# Mutating a nanobody against a MurR/RpiR regulator

The surface this nanobody covers is a patch of helices and loops, mixing charged and hydrophobic side chains, on a MurR/RpiR family transcriptional regulator from Mesorhizobium.

Target sequence: MANVELLAARPVSQRPMPARNGRPTPPPTLVAALASGPKLVAKHPALGDFLRSRWADAAFMTATGMAEATGLPTTTLIRLLAALGYPNFRSFRDTVRAQLRST

Starting nanobody: EVQLVESGGGLVQPGRSLTLSCAASGFISELYGFGWYRQAPGKQRELVAAISLVLTKYADSVKGRFTISRDNAKNSIYLQMNSLRPEDTALYYCARVYSFEDDDASVWGQGTQVTVSS

Predicted complex (target, then binder):
């Protein structure tokens, strides 16, 4: 049983660290999907924000967890990921994990 | 290349507390996950606690007693261990993790020994 708990993550650092080249880059397929479907993502702003700035979190989540994080029913999240080119949540998560391992 | 160095281990009596530290030699993006693993003699290495940007996970045997945290400004990850038991005796490792699965880690430190004994 996974004992996964949500942190109260806030961007509250007193002085933001400068942007660094060591930050992992998103999967190229995700970059392409966001470029090709901007209106789909714009209709779901929490999902869009997640995919642009928090995509790495998906590596540590279940489908239900990501749905909660983006304010979507799980079935809606799965359909939106499929529309972005990821047939199911596992396909998306495996892509994210592979990207993190490679960086 | 990031290197991880653990410290803070030692010999303690049951019921006492220790804080383990994991210092990174270079910048660690908050997008990466990190975890503490432990390996007792004759046992397989197990994930004890892990932290991503917004999530934590704990092994059932340590939940409520151990707390993982990170300080990105100091490039450090911590494990606060309270109410220590002899069963917590192990070599504790810090690693970069890519999921909450037990075997999904790299960039291992060398480990710090924790011994809980009367």
């Amino acid at each position: 049983m996974a004992n996964v708990e949500l942190l109260a993550a806030r961007p509250v650092s007193q002085r933001p660290m400068p942007a660094r080249n060591g930050r992992p880059t998103p999967p190229p397929t995700l970059v392409a999907a966001l470029a090709s479907g901007p209106k789909l993502v714009a209709k779901h702003p929490a999902l869009g924000d997640f995919l642009r700035s928090r995509w790495a979190d998906a590596a540590f989540m279940t489908a239900t967890g990501m749905a909660e994080a983006t304010g979507l029913p799980t079935t809606t999240l799965i359909r939106l990921l499929a529309a972005l080119g990821y047939p199911n949540f596992r396909s998306f998560r495996d892509t994210v994990r592979a990207q993190l391992r490679s960086t | 290349e990031v290197q991880l160095v653990e410290s803070g281990g030692g010999l303690v009596q049951p019921g006492r507390s220790l804080t383990l530290s994991c210092a990174a030699s270079g910048f660690i993006s908050e997008l990466y996950g990190f975890g503490w693993y432990r390996q007792a003699p004759g046992k397989q290495r197990e994930l004890v606690a892990a932290i991503s940007l917004v999530l934590t996970k704990y092994a059932d045997s340590v939940k409520g007693r151990f707390t993982i945290s990170r300080d990105n400004a100091k490039n450090s990850i911590y494990l606060q261990m309270n109410s220590l038991r002899p069963e917590d005796t192990a070599l504790y490792y810090c690693a970069r993790v890519y999921s909450f699965e037990d075997d999904d880690a790299s960039v291992w430190g060398q480990g710090t020994q924790v011994t809980v004994s009367s």

All structures and binding changes here are computed, not measured. Numbering is sequential along each chain, with no antibody scheme. Each mutant is built on the best design so far, called the parent.

## L53→Q

Problem: If L53→Q were the only difference from the starting nanobody, would binding remain the same?

Solution: No, it is predicted to increase. In CDR2, leucine rests against target R54 and D57. Glutamine instead hydrogen-bonds to D57, which binder V54 now also touches. An amide probably suits these charged neighbours better than a hydrocarbon. This mutant becomes the parent.

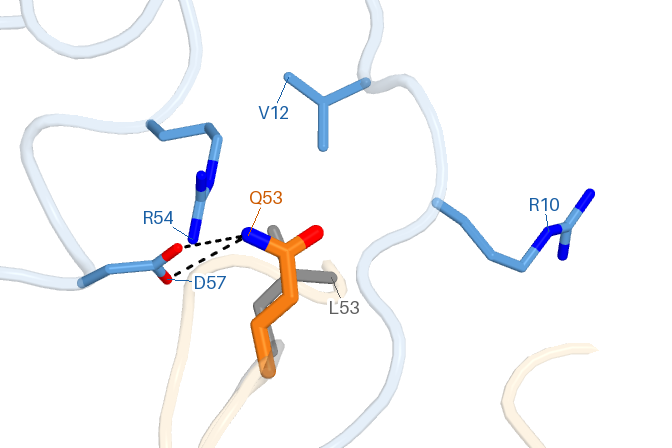
L53→Q, with the old side chain gray, the new one orange, and target R10, V12, R54 and D57 blue. The close-ups each come from a single predicted structure, whose polar contacts are dashed; the text goes by what most predictions agree on, which may be fewer bonds.

## R96→Y

Problem: Hypothetically, would R96→Y make binding worse or better?

Solution: Much worse, by prediction. This CDR3 arginine hydrogen-bonds to the backbone of target T103, and with tyrosine the binder cannot be placed reliably. A rigid ring may be unable to reproduce that bond.

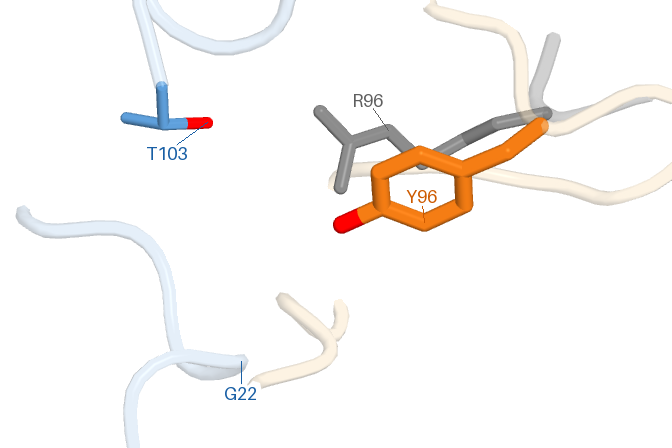
R96→Y laid onto the parent's pose, with target G22 and T103.

## K57→E

Problem: Could you help me check whether the K57→E version binds better than the parent?

Solution: No, it is predicted to be far poorer. Neither side chain at this CDR2 position holds a lasting contact. Yet the binder shifts, its Y32 leaving target L100 and T103 and its Q53 losing the bond to target D57. The charge reversal may act indirectly.

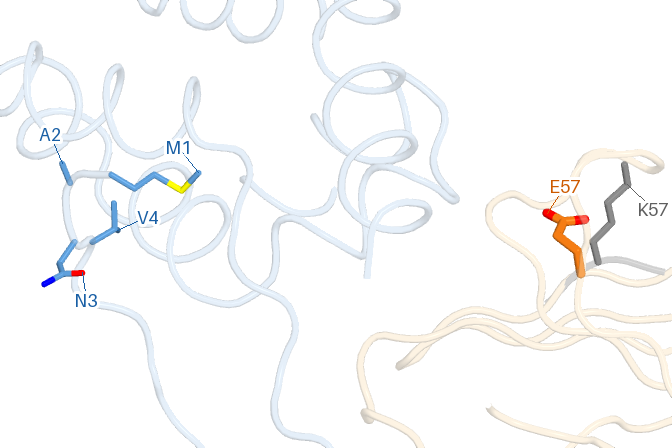
K57→E with target M1, A2, N3 and V4.

## S99→E

Problem: With S99→E as the only difference, would binding stay the same?

Solution: No, predicted binding falls sharply. The CDR3 serine sits against target R97. Glutamate might seem a natural partner for arginine, but no convincing complex emerges, perhaps because the longer side chain lacks room.

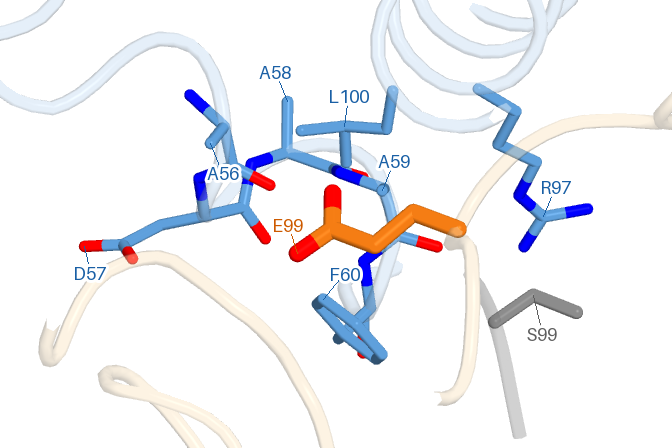
S99→E laid onto the parent's pose, with target residues including D57, A59, F60 and R97.

## F100→L

Problem: Would F100→L make this a worse binder or a better one?

Solution: Far worse in the model. In CDR3, both side chains meet target F60, while elsewhere binder S29 loses target R23. Leucine keeps the hydrophobic contact, so the ring's breadth or aromatic character may be what matters.

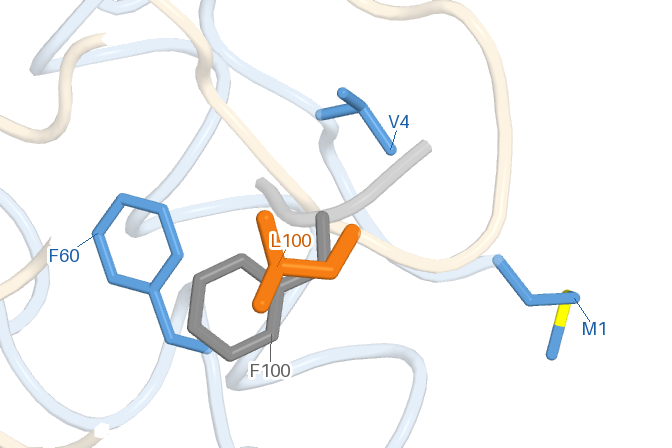
F100→L with target M1, V4 and F60.

## S99→T

Problem: I would welcome a second opinion: does the S99→T version beat the parent?

Solution: No, it is expected to bind much more poorly. Serine touches target R97, whereas the threonine mutant has no dependable placement. Threonine keeps the hydroxyl and adds only a methyl group, which suggests a tight space.

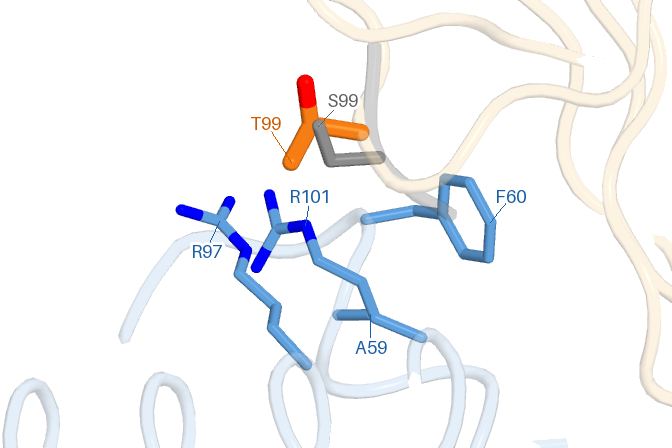
S99→T with target A59, F60, R97 and R101.

## E101→T

Problem: If only E101→T were made, would binding be unchanged?

Solution: No, computed binding drops steeply. The CDR3 glutamate only grazes target R97, and threonine holds no contact. The binder shifts: its R96 gains hydrogen bonds to target L100 and T103, its Y32 loses both those residues, and its S29 leaves target R23. Attraction between glutamate and R97 may help position the loop.

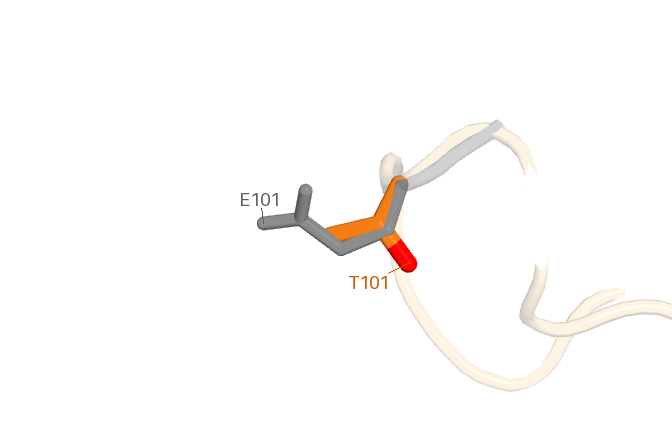
E101→T, with the parent laid onto the new pose and no target residue near enough to draw.

## S99→I

Problem: Suppose we make S99→I: is binding worse or better?

Solution: Much worse, the model predicts. With isoleucine replacing the serine beside target R97, the binding mode is uncertain. Charged, polar and hydrophobic replacements have now all lost, pointing to their shared extra bulk.

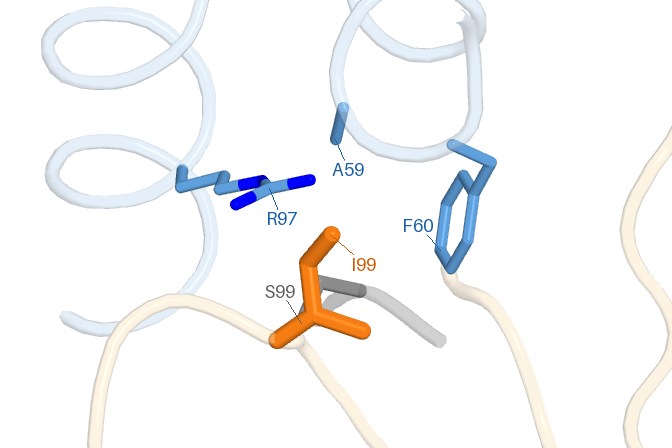
S99→I laid onto the parent's pose, with target A59, F60 and R97.

## V54→W/L55→N/S99→D

Problem: Please check this for me: is V54→W/L55→N/S99→D a better binder than the parent?

Solution: No, its predicted binding is far weaker. In the parent, V54 touches target D57, L55 covers target F60 and M61, and S99 meets target R97. The mutant yields no trustworthy arrangement. Lost hydrophobic contact or crowding could be responsible, but no single mutation can be blamed.

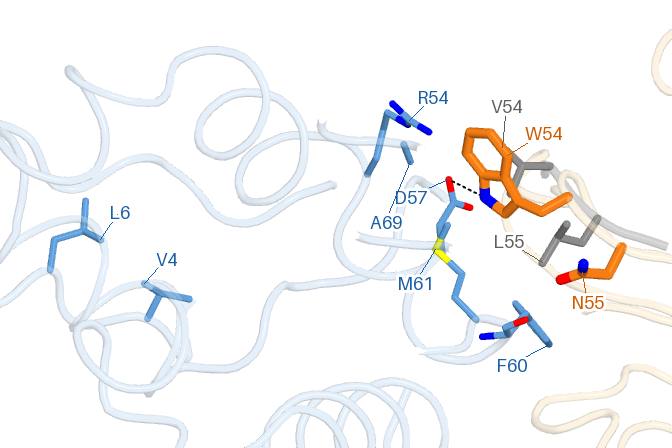
V54→W and L55→N with target residues including R54, D57, F60 and M61.

## S29→M/E30→R/F100→L

Problem: Would binding remain the same after S29→M/E30→R/F100→L?

Solution: No, a large decrease is predicted. In the parent's CDR1, S29 touches target R23 and E30 has no regular partner, while its F100 meets target F60. The mutant's placement is unresolved. F100→L is already costly alone, so the CDR1 mutations cannot be judged.

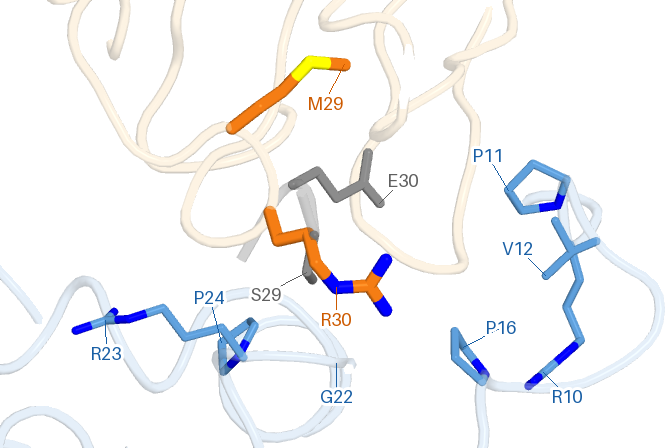
S29→M and E30→R with target residues including G22, R23 and P24.

## V54→R/K57→W/Y58→S

Problem: Hypothetically, would V54→R/K57→W/Y58→S worsen binding or improve it?

Solution: It is predicted to improve it. Where valine simply touches target D57, the new arginine makes a backbone hydrogen bond with it and lies against target R54, despite their like charges. Binder positions 57 and 58 have no lasting contact before or after.

Binder S52 gains a hydrogen bond to target D57, binder Q53 gains one to the backbone of target S53, and binder L31 reaches target W55. Meanwhile, binder S29 leaves target R23, and binder Y32 leaves target L100 and T103. The richer CDR2 bonding plausibly outweighs these losses, though no one mutation can take the credit. All three carry forward into the new parent.

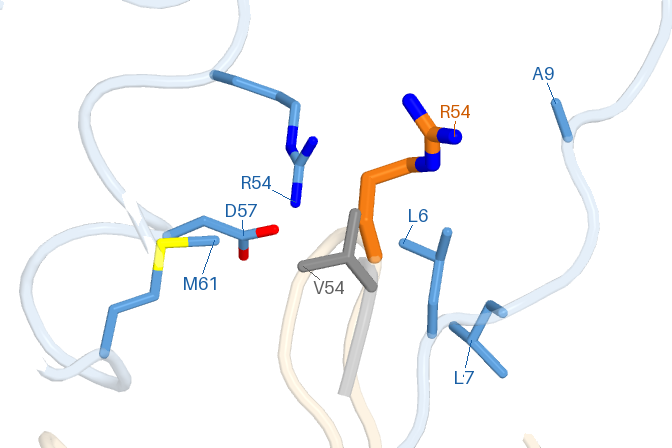
V54→R with target residues including L7, R54, D57 and M61.

## L55→N

Problem: I would be grateful for your help: is the L55→N version better than this parent?

Solution: No, it is modelled as far poorer. Leucine lies across target D57, F60 and M61, but asparagine merely brushes D57 and M61. The binder shifts, losing bonds from its R96 to target L100 and T103 and the salt bridge from its E101 to target R97. Leucine appears to be a hydrophobic anchor.

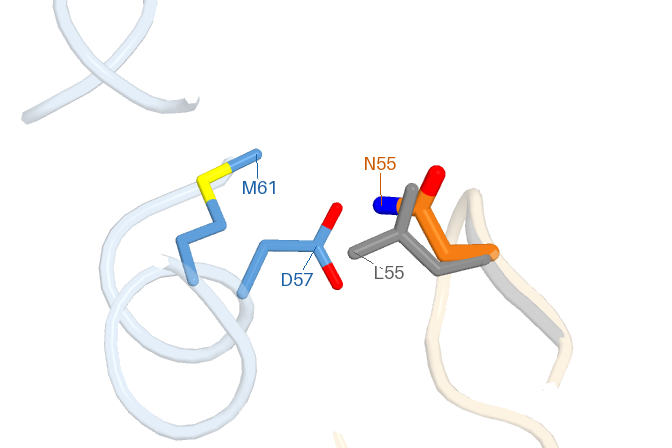
L55→N with target D57 and M61, the parent laid onto the new pose.

## Y98→S

Problem: If Y98→S were the sole change, would binding hold steady?

Solution: No, it is expected to fall greatly. The CDR3 tyrosine leans on target L100 and R101, and with serine no clear binding mode appears. Serine is probably too small to cover that surface.

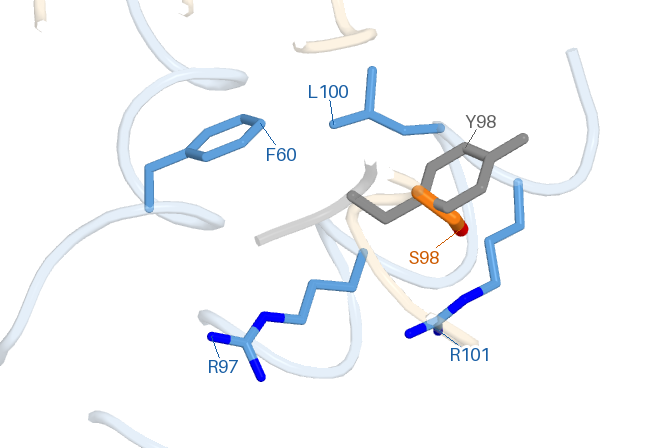
Y98→S laid onto the parent's pose, with target F60, R97, L100 and R101.

## Q53→T/R96→N/S99→E

Problem: Would Q53→T/R96→N/S99→E leave binding worse or better?

Solution: Far worse, as computed. Binder Q53 hydrogen-bonds with target S53 and D57, binder R96 bonds with target L100 and T103, and binder S99 skims target A59, F60 and R97. The mutant cannot be positioned with confidence. Shorter side chains at 53 and 96 may miss their partners, but S99→E, harmful in the earlier parent, could suffice.

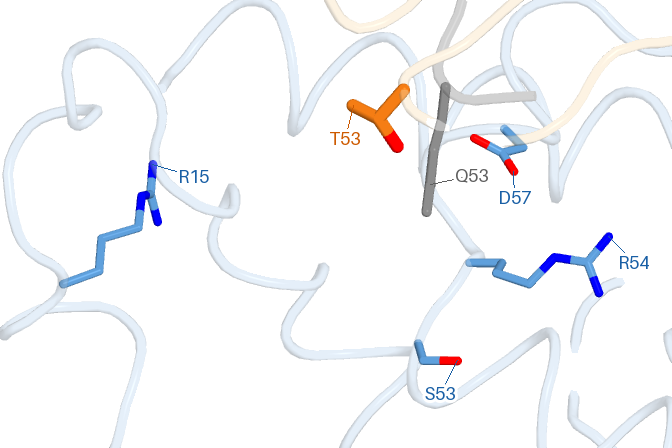
Q53→T with target R15, S53, R54 and D57.

## L31→N/R54→I/W57→Y

Problem: Could you check whether L31→N/R54→I/W57→Y outperforms the parent?

Solution: No, it is a much poorer binder by prediction. Asparagine keeps leucine's contacts with target P24 and A56 but loses R23 and W55. Isoleucine leaves target R54, still touches D57, and bonds backbone to backbone with target L7. Binder Y57, unlike the tryptophan, meets target N3 and V4, and binder S58 and K63 also bond to that N-terminal stretch.

However, binder Y32 loses target P24, and binder S52 and Q53 lose their bonds to target D57 and S53, respectively. The N-terminal gains apparently cannot repay losses at the main patch.

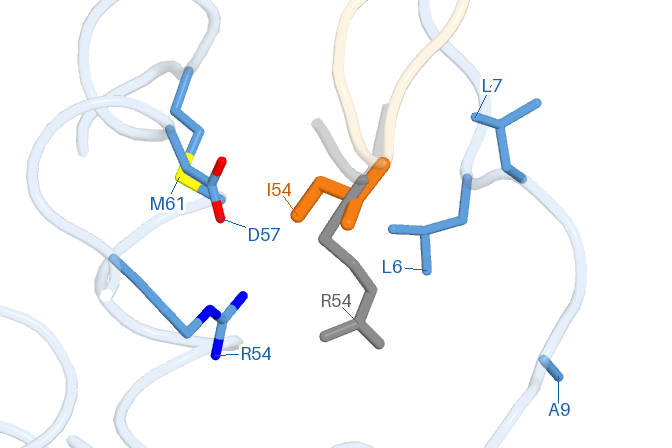
R54→I with target residues including L7, R54 and D57.

## L31→F/R54→V/W57→K

Problem: With L31→F/R54→V/W57→K as the only differences, would binding remain the same?

Solution: No, predicted binding decreases greatly. Phenylalanine keeps target R23, P24 and A56 but misses W55. Valine gives up arginine's contacts with target R54 and D57, and binder position 57 stays unengaged. Again, binder Y32 loses target P24, and the same bonds from binder S52 and Q53 disappear. Both mutants that remove binder R54 share these losses, hinting that it supports the network, but both also alter positions 31 and 57.

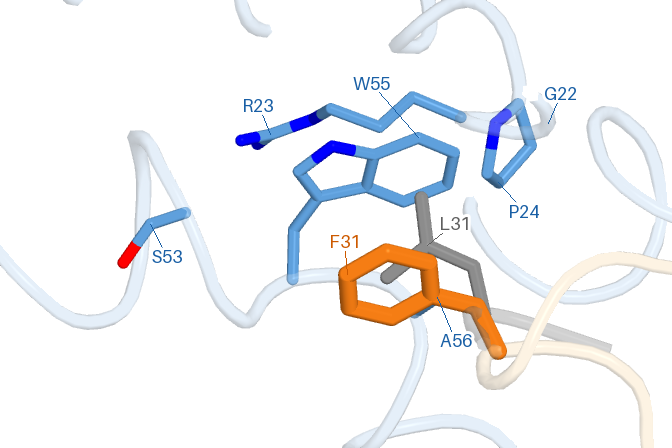
L31→F with target residues including R23, P24, W55 and A56.

## What this target wants

The best design carries L53→Q/V54→R/K57→W/Y58→S. It is predicted to bind far better than the start, with a confidently modelled interface.

Final sequence: EVQLVESGGGLVQPGRSLTLSCAASGFISELYGFGWYRQAPGKQRELVAAISQRLTWSADSVKGRFTISRDNAKNSIYLQMNSLRPEDTALYYCARVYSFEDDDASVWGQGTQVTVSS

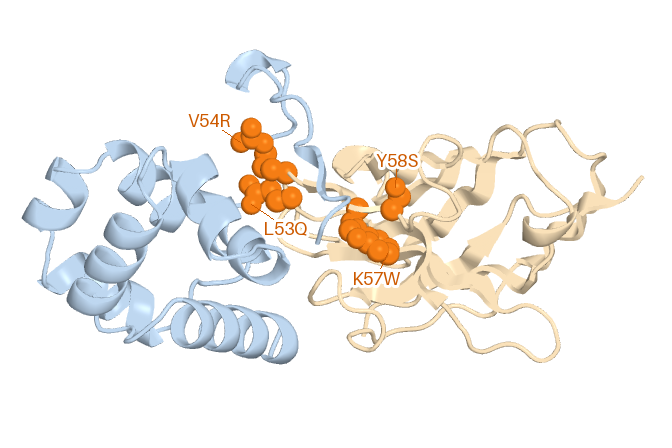
The whole final complex, with the target pale blue, the binder pale orange and the mutated side chains as orange spheres.

In CDR2, the predictions favor hydrogen bonding from binder S52, Q53 and R54 around target D57 and S53, although R54 succeeds only as part of a combination. They favor hydrophobic cover of target F60 by binder L55, V97 and an aromatic F100, with binder L31 against target P24 and W55.

In CDR3, they favor a broad tyrosine at 98, a long hydrogen-bond donor at 96, a small serine at 99, and acidic E101 and D104 facing target R97 and R101.

They disfavor enlarging binder position 99, shrinking 98 or 100, making 55 polar, placing glutamate at 57, and trading the main patch for contacts with the target's N-terminus.